# Fitting a nanobody to a sugar transporter subunit

A lysine stands on a helix of the target, PTS sugar transporter subunit IIA from Anaerolineae, offering a charged tip on a greasy stem. The binder facing it is a nanobody.

Target sequence: MEEDFDLLLSKVVLPEAVDFNLNGLSKKDETIEHLAKLLEKAGALSSATDFIYAVEEREKQGPTYMNVQVAFPHARSASVLKAAVAFGRSERGIQYDNDFGGGLAKLIFLIAIPEEMPADAYINVLKHLARLLMQGSFREAALHALDYESLIEAIKRGEELIQD

Starting nanobody: EVQLVESGGGLVQAGGSLRLSCVASGIISEDDILAWYRQPPGNERDWVATIFAGITSYADSVKGRFTVSRDNAKNTLYLQMNSLEPEDTATYYCWDLFREIWGQGTLVTVSS

All structures and binding outcomes here come from computation, and none is an experimental finding. Numbering runs sequentially along each chain, without an antibody scheme. Every replacement is in the binder and is judged against the reference, the best design so far. Only improvements carry forward.

## Trial 1

Is the variant with D31->N and D32->V worth pursuing for binding?

Prediction: No, it binds worse.

In the reference, these CDR1 aspartates form salt bridges, D31 with target R131 and D32 with target K127. The variant has no reliable pose. Removing both negative charges beside a positive helix is a plausible cause.

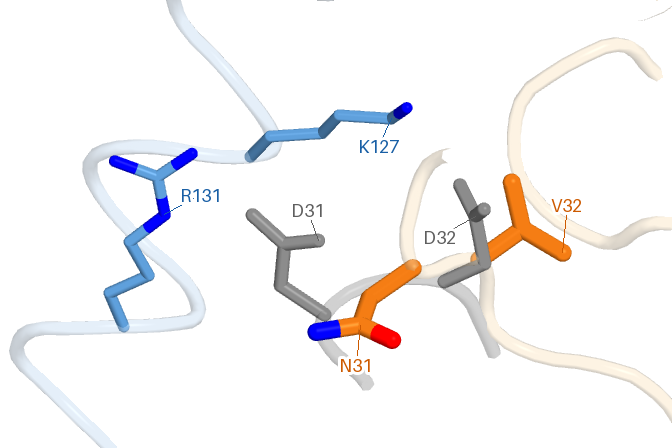
D31->N and D32->V on the earlier design's pose near K127 and R131, with old side chains gray, new ones orange and target residues blue. Here and below, any dashes link polar atoms that lie close in one sampled model; some don't hold up in repeat predictions, and the text doesn't count them.

## Trial 2

Do L97->T and F98->Q make an improvement or a regression?

Prediction: Neither; binding is on par.

In CDR3, T97 keeps the backbone hydrogen bond to target R58 and shifts from target P63 to F72. F98 lies against target F72, L126, K127 and A130, whereas Q98 retains only L126. A new hydrogen bond from binder E100 to target Y122 may compensate.

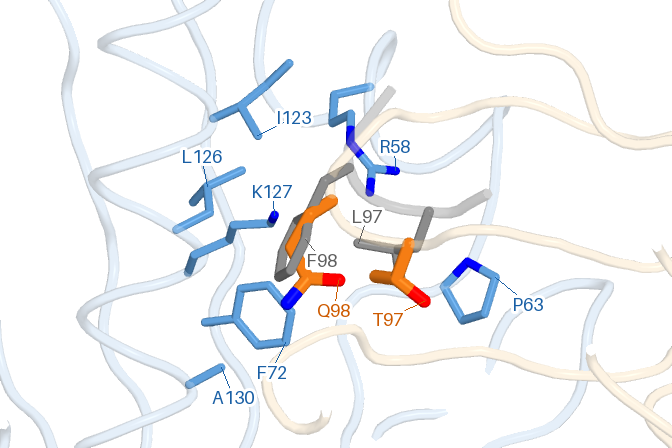
L97->T and F98->Q with target R58, F72 and L126.

## Trial 3

Do I33->F and F52->L make the nanobody bind better?

Prediction: Yes, binding goes up.

In CDR1, F33 keeps isoleucine's contact with target F72 and adds M66. In CDR2, L52 gives up target M66 but holds A130 and M134. The larger ring may suit this hydrophobic patch, though the effects are not separated. Both replacements enter the reference.

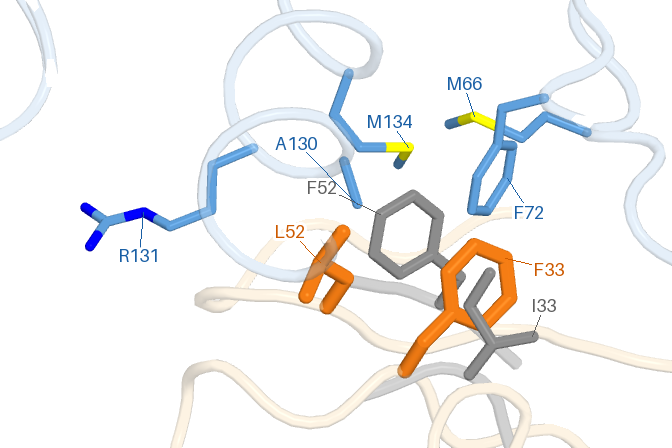
I33->F and F52->L with target M66, F72 and M134.

## Trial 4

Is binding tighter or looser after I55->L and F98->H?

Prediction: Much looser.

The reference sets CDR2's I55 against target M134, and F98 amid target F72, L126, K127 and A130. The variant yields no trustworthy pose. Histidine is more polar than phenylalanine, but glutamine was tolerated here, so polarity alone is no explanation.

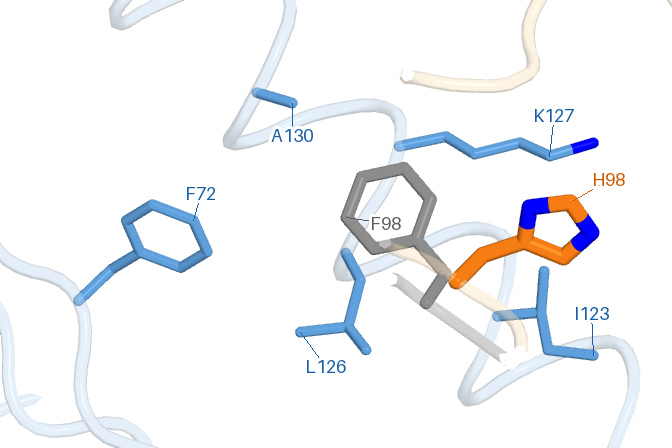
F98->H with target F72, L126 and K127.

## Trial 5

Is the variant with R99->S and E100->D worth pursuing?

Prediction: No, it binds more weakly.

S99 removes a positive charge near target K127 but finds no lasting partner. D100, shorter than glutamate, loses the packing and salt bridge with target R58 and only grazes Q61. Binder W95 and F98 also shed contacts, so lost packing may outweigh the relieved repulsion.

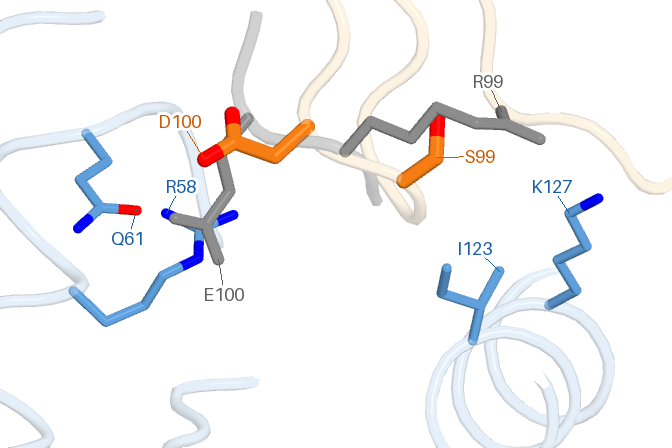
R99->S and E100->D with target R58, Q61 and K127.

## Trial 6

Are L52->F and E100->A together an improvement or a regression?

Prediction: An improvement.

The restored F52 adds target R131 to A130 and M134. A100 gives up the salt bridge but rests against target R58 and Q61, so that charge pair appears dispensable. Framework R45 gains target F100, while binder F33 leaves target F72. Both replacements carry forward.

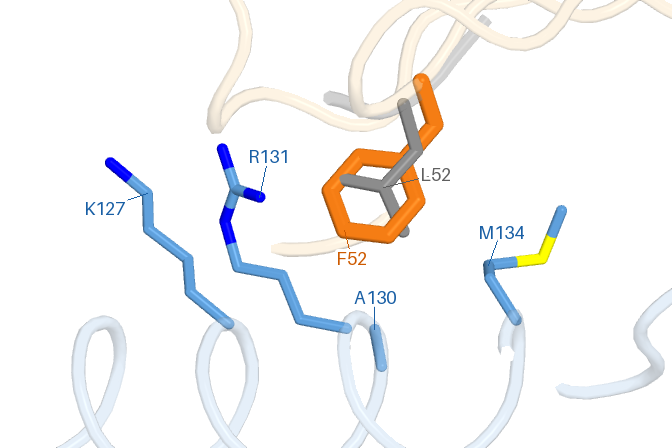
L52->F with target A130, R131 and M134.

## Trial 7

Do I55->R and L97->F strengthen binding?

Prediction: No, it stays about the same.

R55 lies against target M134 as isoleucine does, probably through its hydrocarbon stem. F97 moves from target F72 to P63 and keeps the bond to R58, which, coming from the backbone, needs no particular side chain.

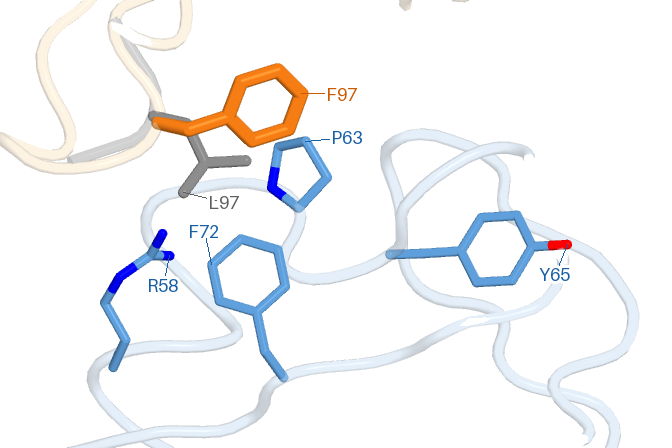
L97->F with target R58, P63 and F72.

## Trial 8

Do L97->R and F98->P tighten or loosen binding?

Prediction: They loosen it greatly.

No dependable pose emerges to replace L97's contacts with target R58 and F72, or F98's with F72 and the K127 helix. Arginine brings positive charge toward R58 and proline constrains the loop; either could be responsible.

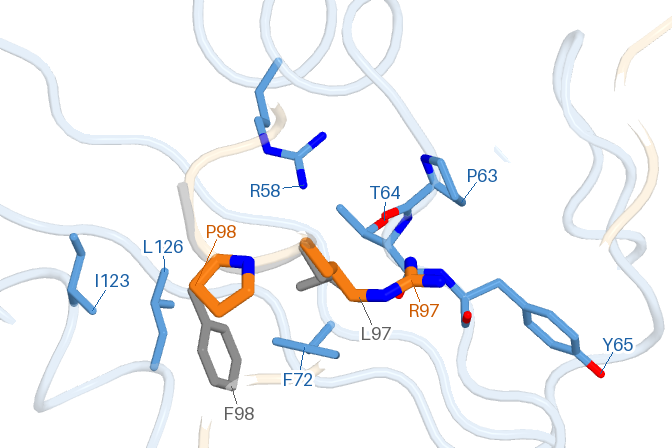
L97->R and F98->P on the earlier design's pose, near target R58, F72 and L126.

## Trial 9

Is the variant with W95->L and A100->W worth pursuing?

Prediction: No, it binds far worse.

W95 in CDR3 covers target Q61, G62 and P63, a loop on which the smaller leucine finds no steady hold. W100 touches target R58 and Q61 just as alanine does, and binder L97 loses its backbone bond. Both the missing ring and the added bulk may hurt.

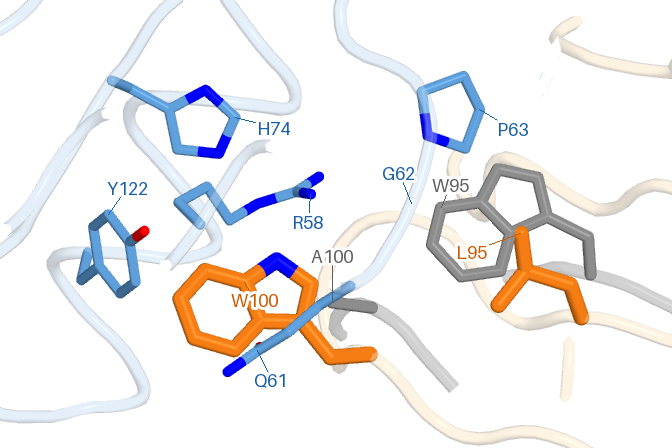
W95->L and A100->W with target R58, Q61, G62 and P63.

## Trial 10

Do D31->L and A53->F amount to an improvement or a regression?

Prediction: A regression.

D31 leans on target K127 and pairs with R131, while uncharged L31 merely brushes them. In CDR2, F53 turns alanine's glancing contact with target R131 into real packing, which apparently cannot repay the lost salt bridge.

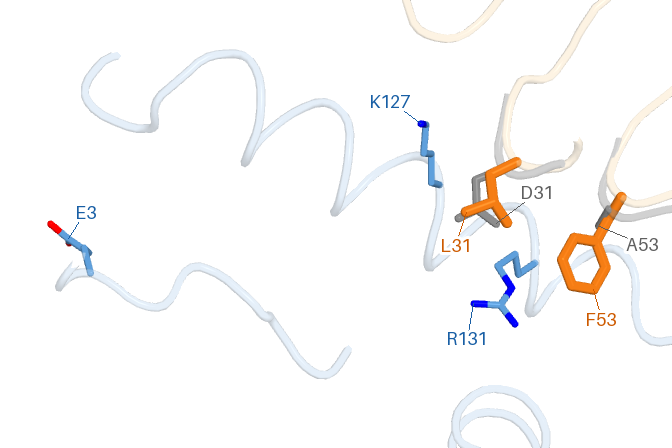
D31->L and A53->F with target K127 and R131.

## Trial 11

Does the nanobody bind better with D32->W and L97->S?

Prediction: No, binding is roughly unchanged.

W32 loses the salt bridge with target K127 and settles on nothing. S97 keeps the backbone bond to target R58 but leaves F72. Binder F98 and R99 gain target I123, and R99 moves clear of K127's charge, perhaps offsetting the losses.

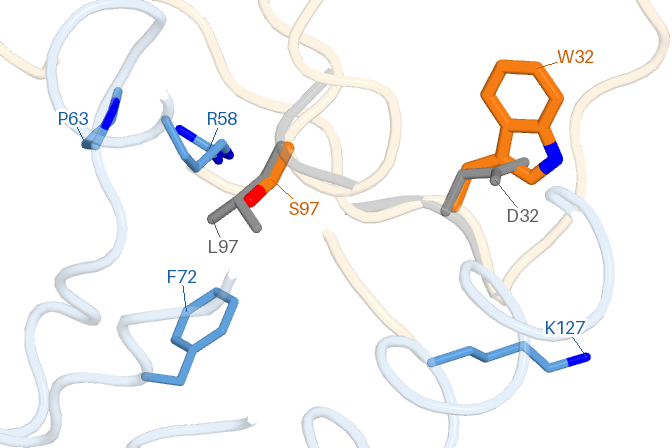
D32->W and L97->S with target R58, F72 and K127.

## Trial 12

Is binding tighter or looser with D31->P and F98->W?

Prediction: Far looser.

P31 cannot pair with target R131, and binder D32 loses its salt bridge to target K127 too. The bulkier W98 keeps target L126, K127 and A130 but misses F72. Disrupted charge pairing is a likely contributor, though tryptophan may also fit poorly.

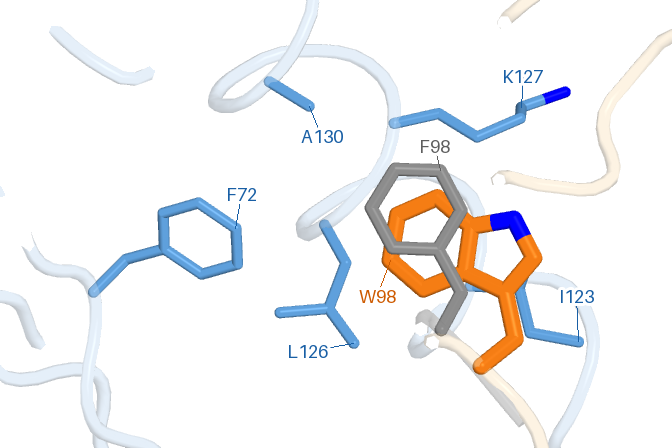
F98->W with target F72, L126, K127 and A130.

## Trial 13

Is the variant with S29->E and L97->M worth pursuing?

Prediction: Yes, it binds better.

In CDR1, S29 has no stable partner, whereas E29 forms a salt bridge with target K127, as binder D31 now does too. Flexible M97 keeps target R58 and F72 and adds T64. Charge pairing and packing may both help, and both replacements join the reference.

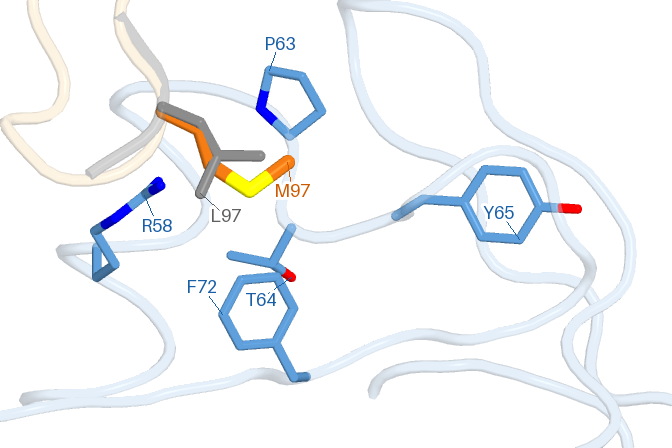
L97->M with target R58, T64 and F72.

## Trial 14

Do F33->V and F98->V bring an improvement or a regression?

Prediction: A large regression.

V33 leaves target M66 and only skims A130. V98 holds target I123, L126 and K127 but loses F72 and A130, and binder I55 slips off target M134. Shrinking both rings together probably leaves the hydrophobic patch underfilled.

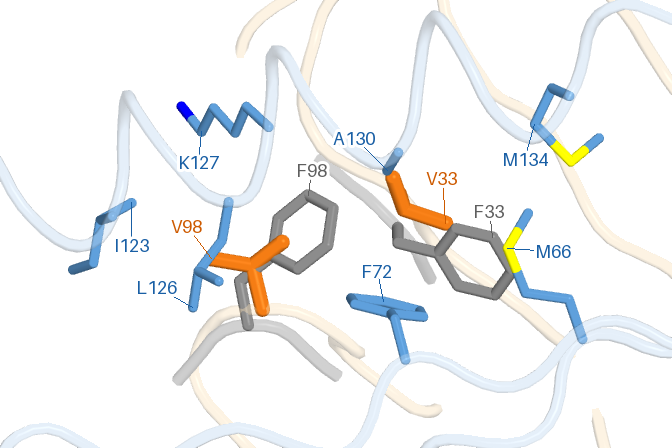
F33->V and F98->V with target M66, F72 and A130.

## Trial 15

Do S57->T and F98->L improve binding?

Prediction: No, it remains about level.

In CDR2, T57 just reaches target V68, where serine has no steady contact. L98 gives up target I123 and A130 but keeps F72, L126 and K127, suggesting that an aliphatic side chain can stand in for the ring.

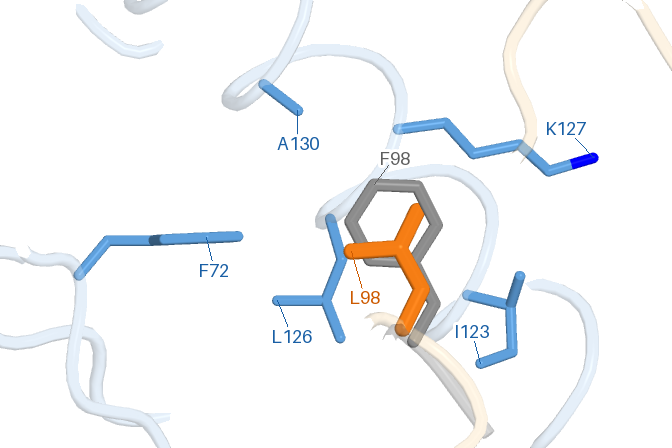
F98->L with target F72, L126 and K127.

## Trial 16

Is binding tighter or looser after F52->L and F98->L?

Prediction: Neither, really.

L52 matches phenylalanine's contacts with target A130, R131 and M134, and L98 again keeps target F72, L126 and K127. Binder W95 loses target R58 and Q61 without evident cost. Leucine seems adequate at both positions.

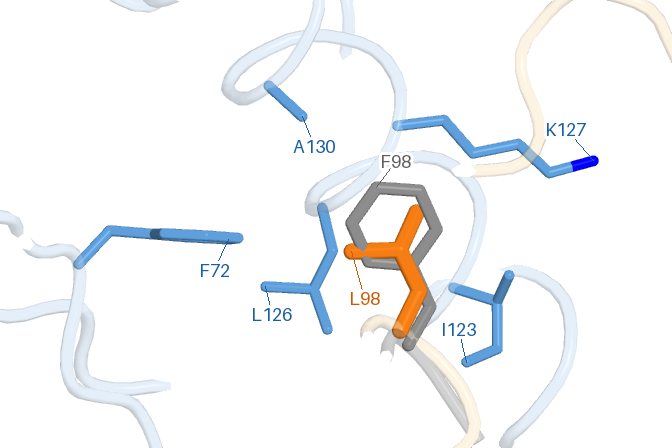
F98->L with target F72, I123 and A130.

## Trial 17

Is the variant with F52->L and I55->Y worth pursuing?

Prediction: Not for binding, which is about the same.

L52 drops target R131 but keeps A130 and M134. Y55 rests on target M134 as isoleucine and arginine do, suggesting room for varied side chains there.

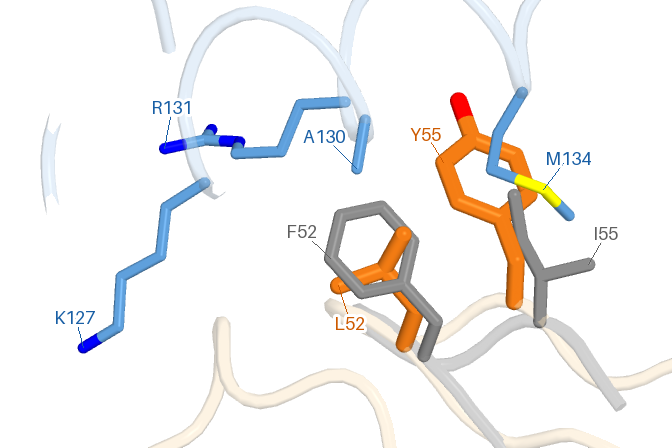
F52->L and I55->Y with target A130, R131 and M134.

## Trial 18

Are M97->V and A100->S an improvement or a regression?

Prediction: A regression.

V97 keeps target R58 and F72 but falls short of T64. S100 retains alanine's contacts and adds a hydrogen bond to target Q61. That bond may not repay the lost packing and the cost of stripping water from a hydroxyl.

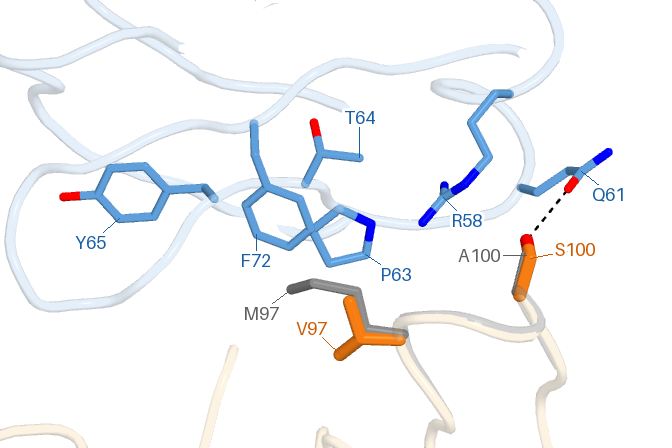
M97->V and A100->S with target R58, Q61 and T64.

## What this target wants

The best design comes from trial 13 and carries S29->E, I33->F, L97->M and E100->A. It is predicted to bind far better than the start, with a confidently modelled interface.

Final nanobody: EVQLVESGGGLVQAGGSLRLSCVASGIIEEDDFLAWYRQPPGNERDWVATIFAGITSYADSVKGRFTVSRDNAKNTLYLQMNSLEPEDTATYYCWDMFRAIWGQGTLVTVSS

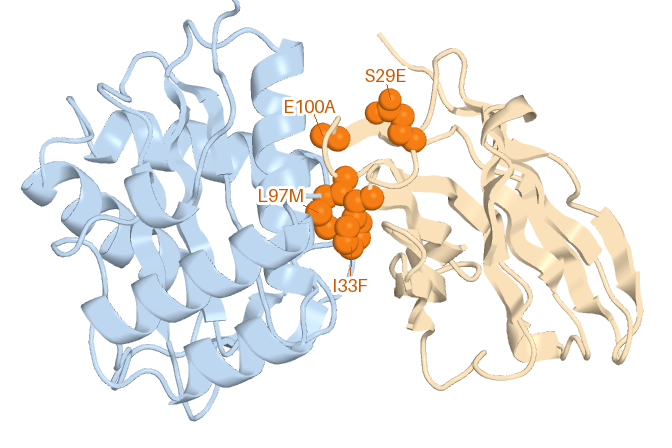
The final complex, with the target pale blue, the binder pale orange and side chains that differ from the start as orange spheres.

The predictions favor acidic CDR1 residues facing target K127 and R131. Every variant lacking binder D31 fares worse, while D32 appears more expendable. They also favor substantial hydrophobic side chains: binder F33 on target M66, phenylalanine or leucine at 52 against target A130 and M134, and either at 98 between target F72 and the K127 helix.

Along the target's R58 to T64 stretch, the models favor binder W95, alanine at 100, and methionine at 97, a tolerant position whose backbone bonds to R58. Framework Y37, R45 and W102 add packing against target F100.

The changes to avoid, on these predictions, are removing D31, shrinking F33 and F98 together, moving the tryptophan from 95 to 100, and placing histidine, proline or tryptophan at 98. Replacements were tested in pairs, so each single-position preference remains an inference.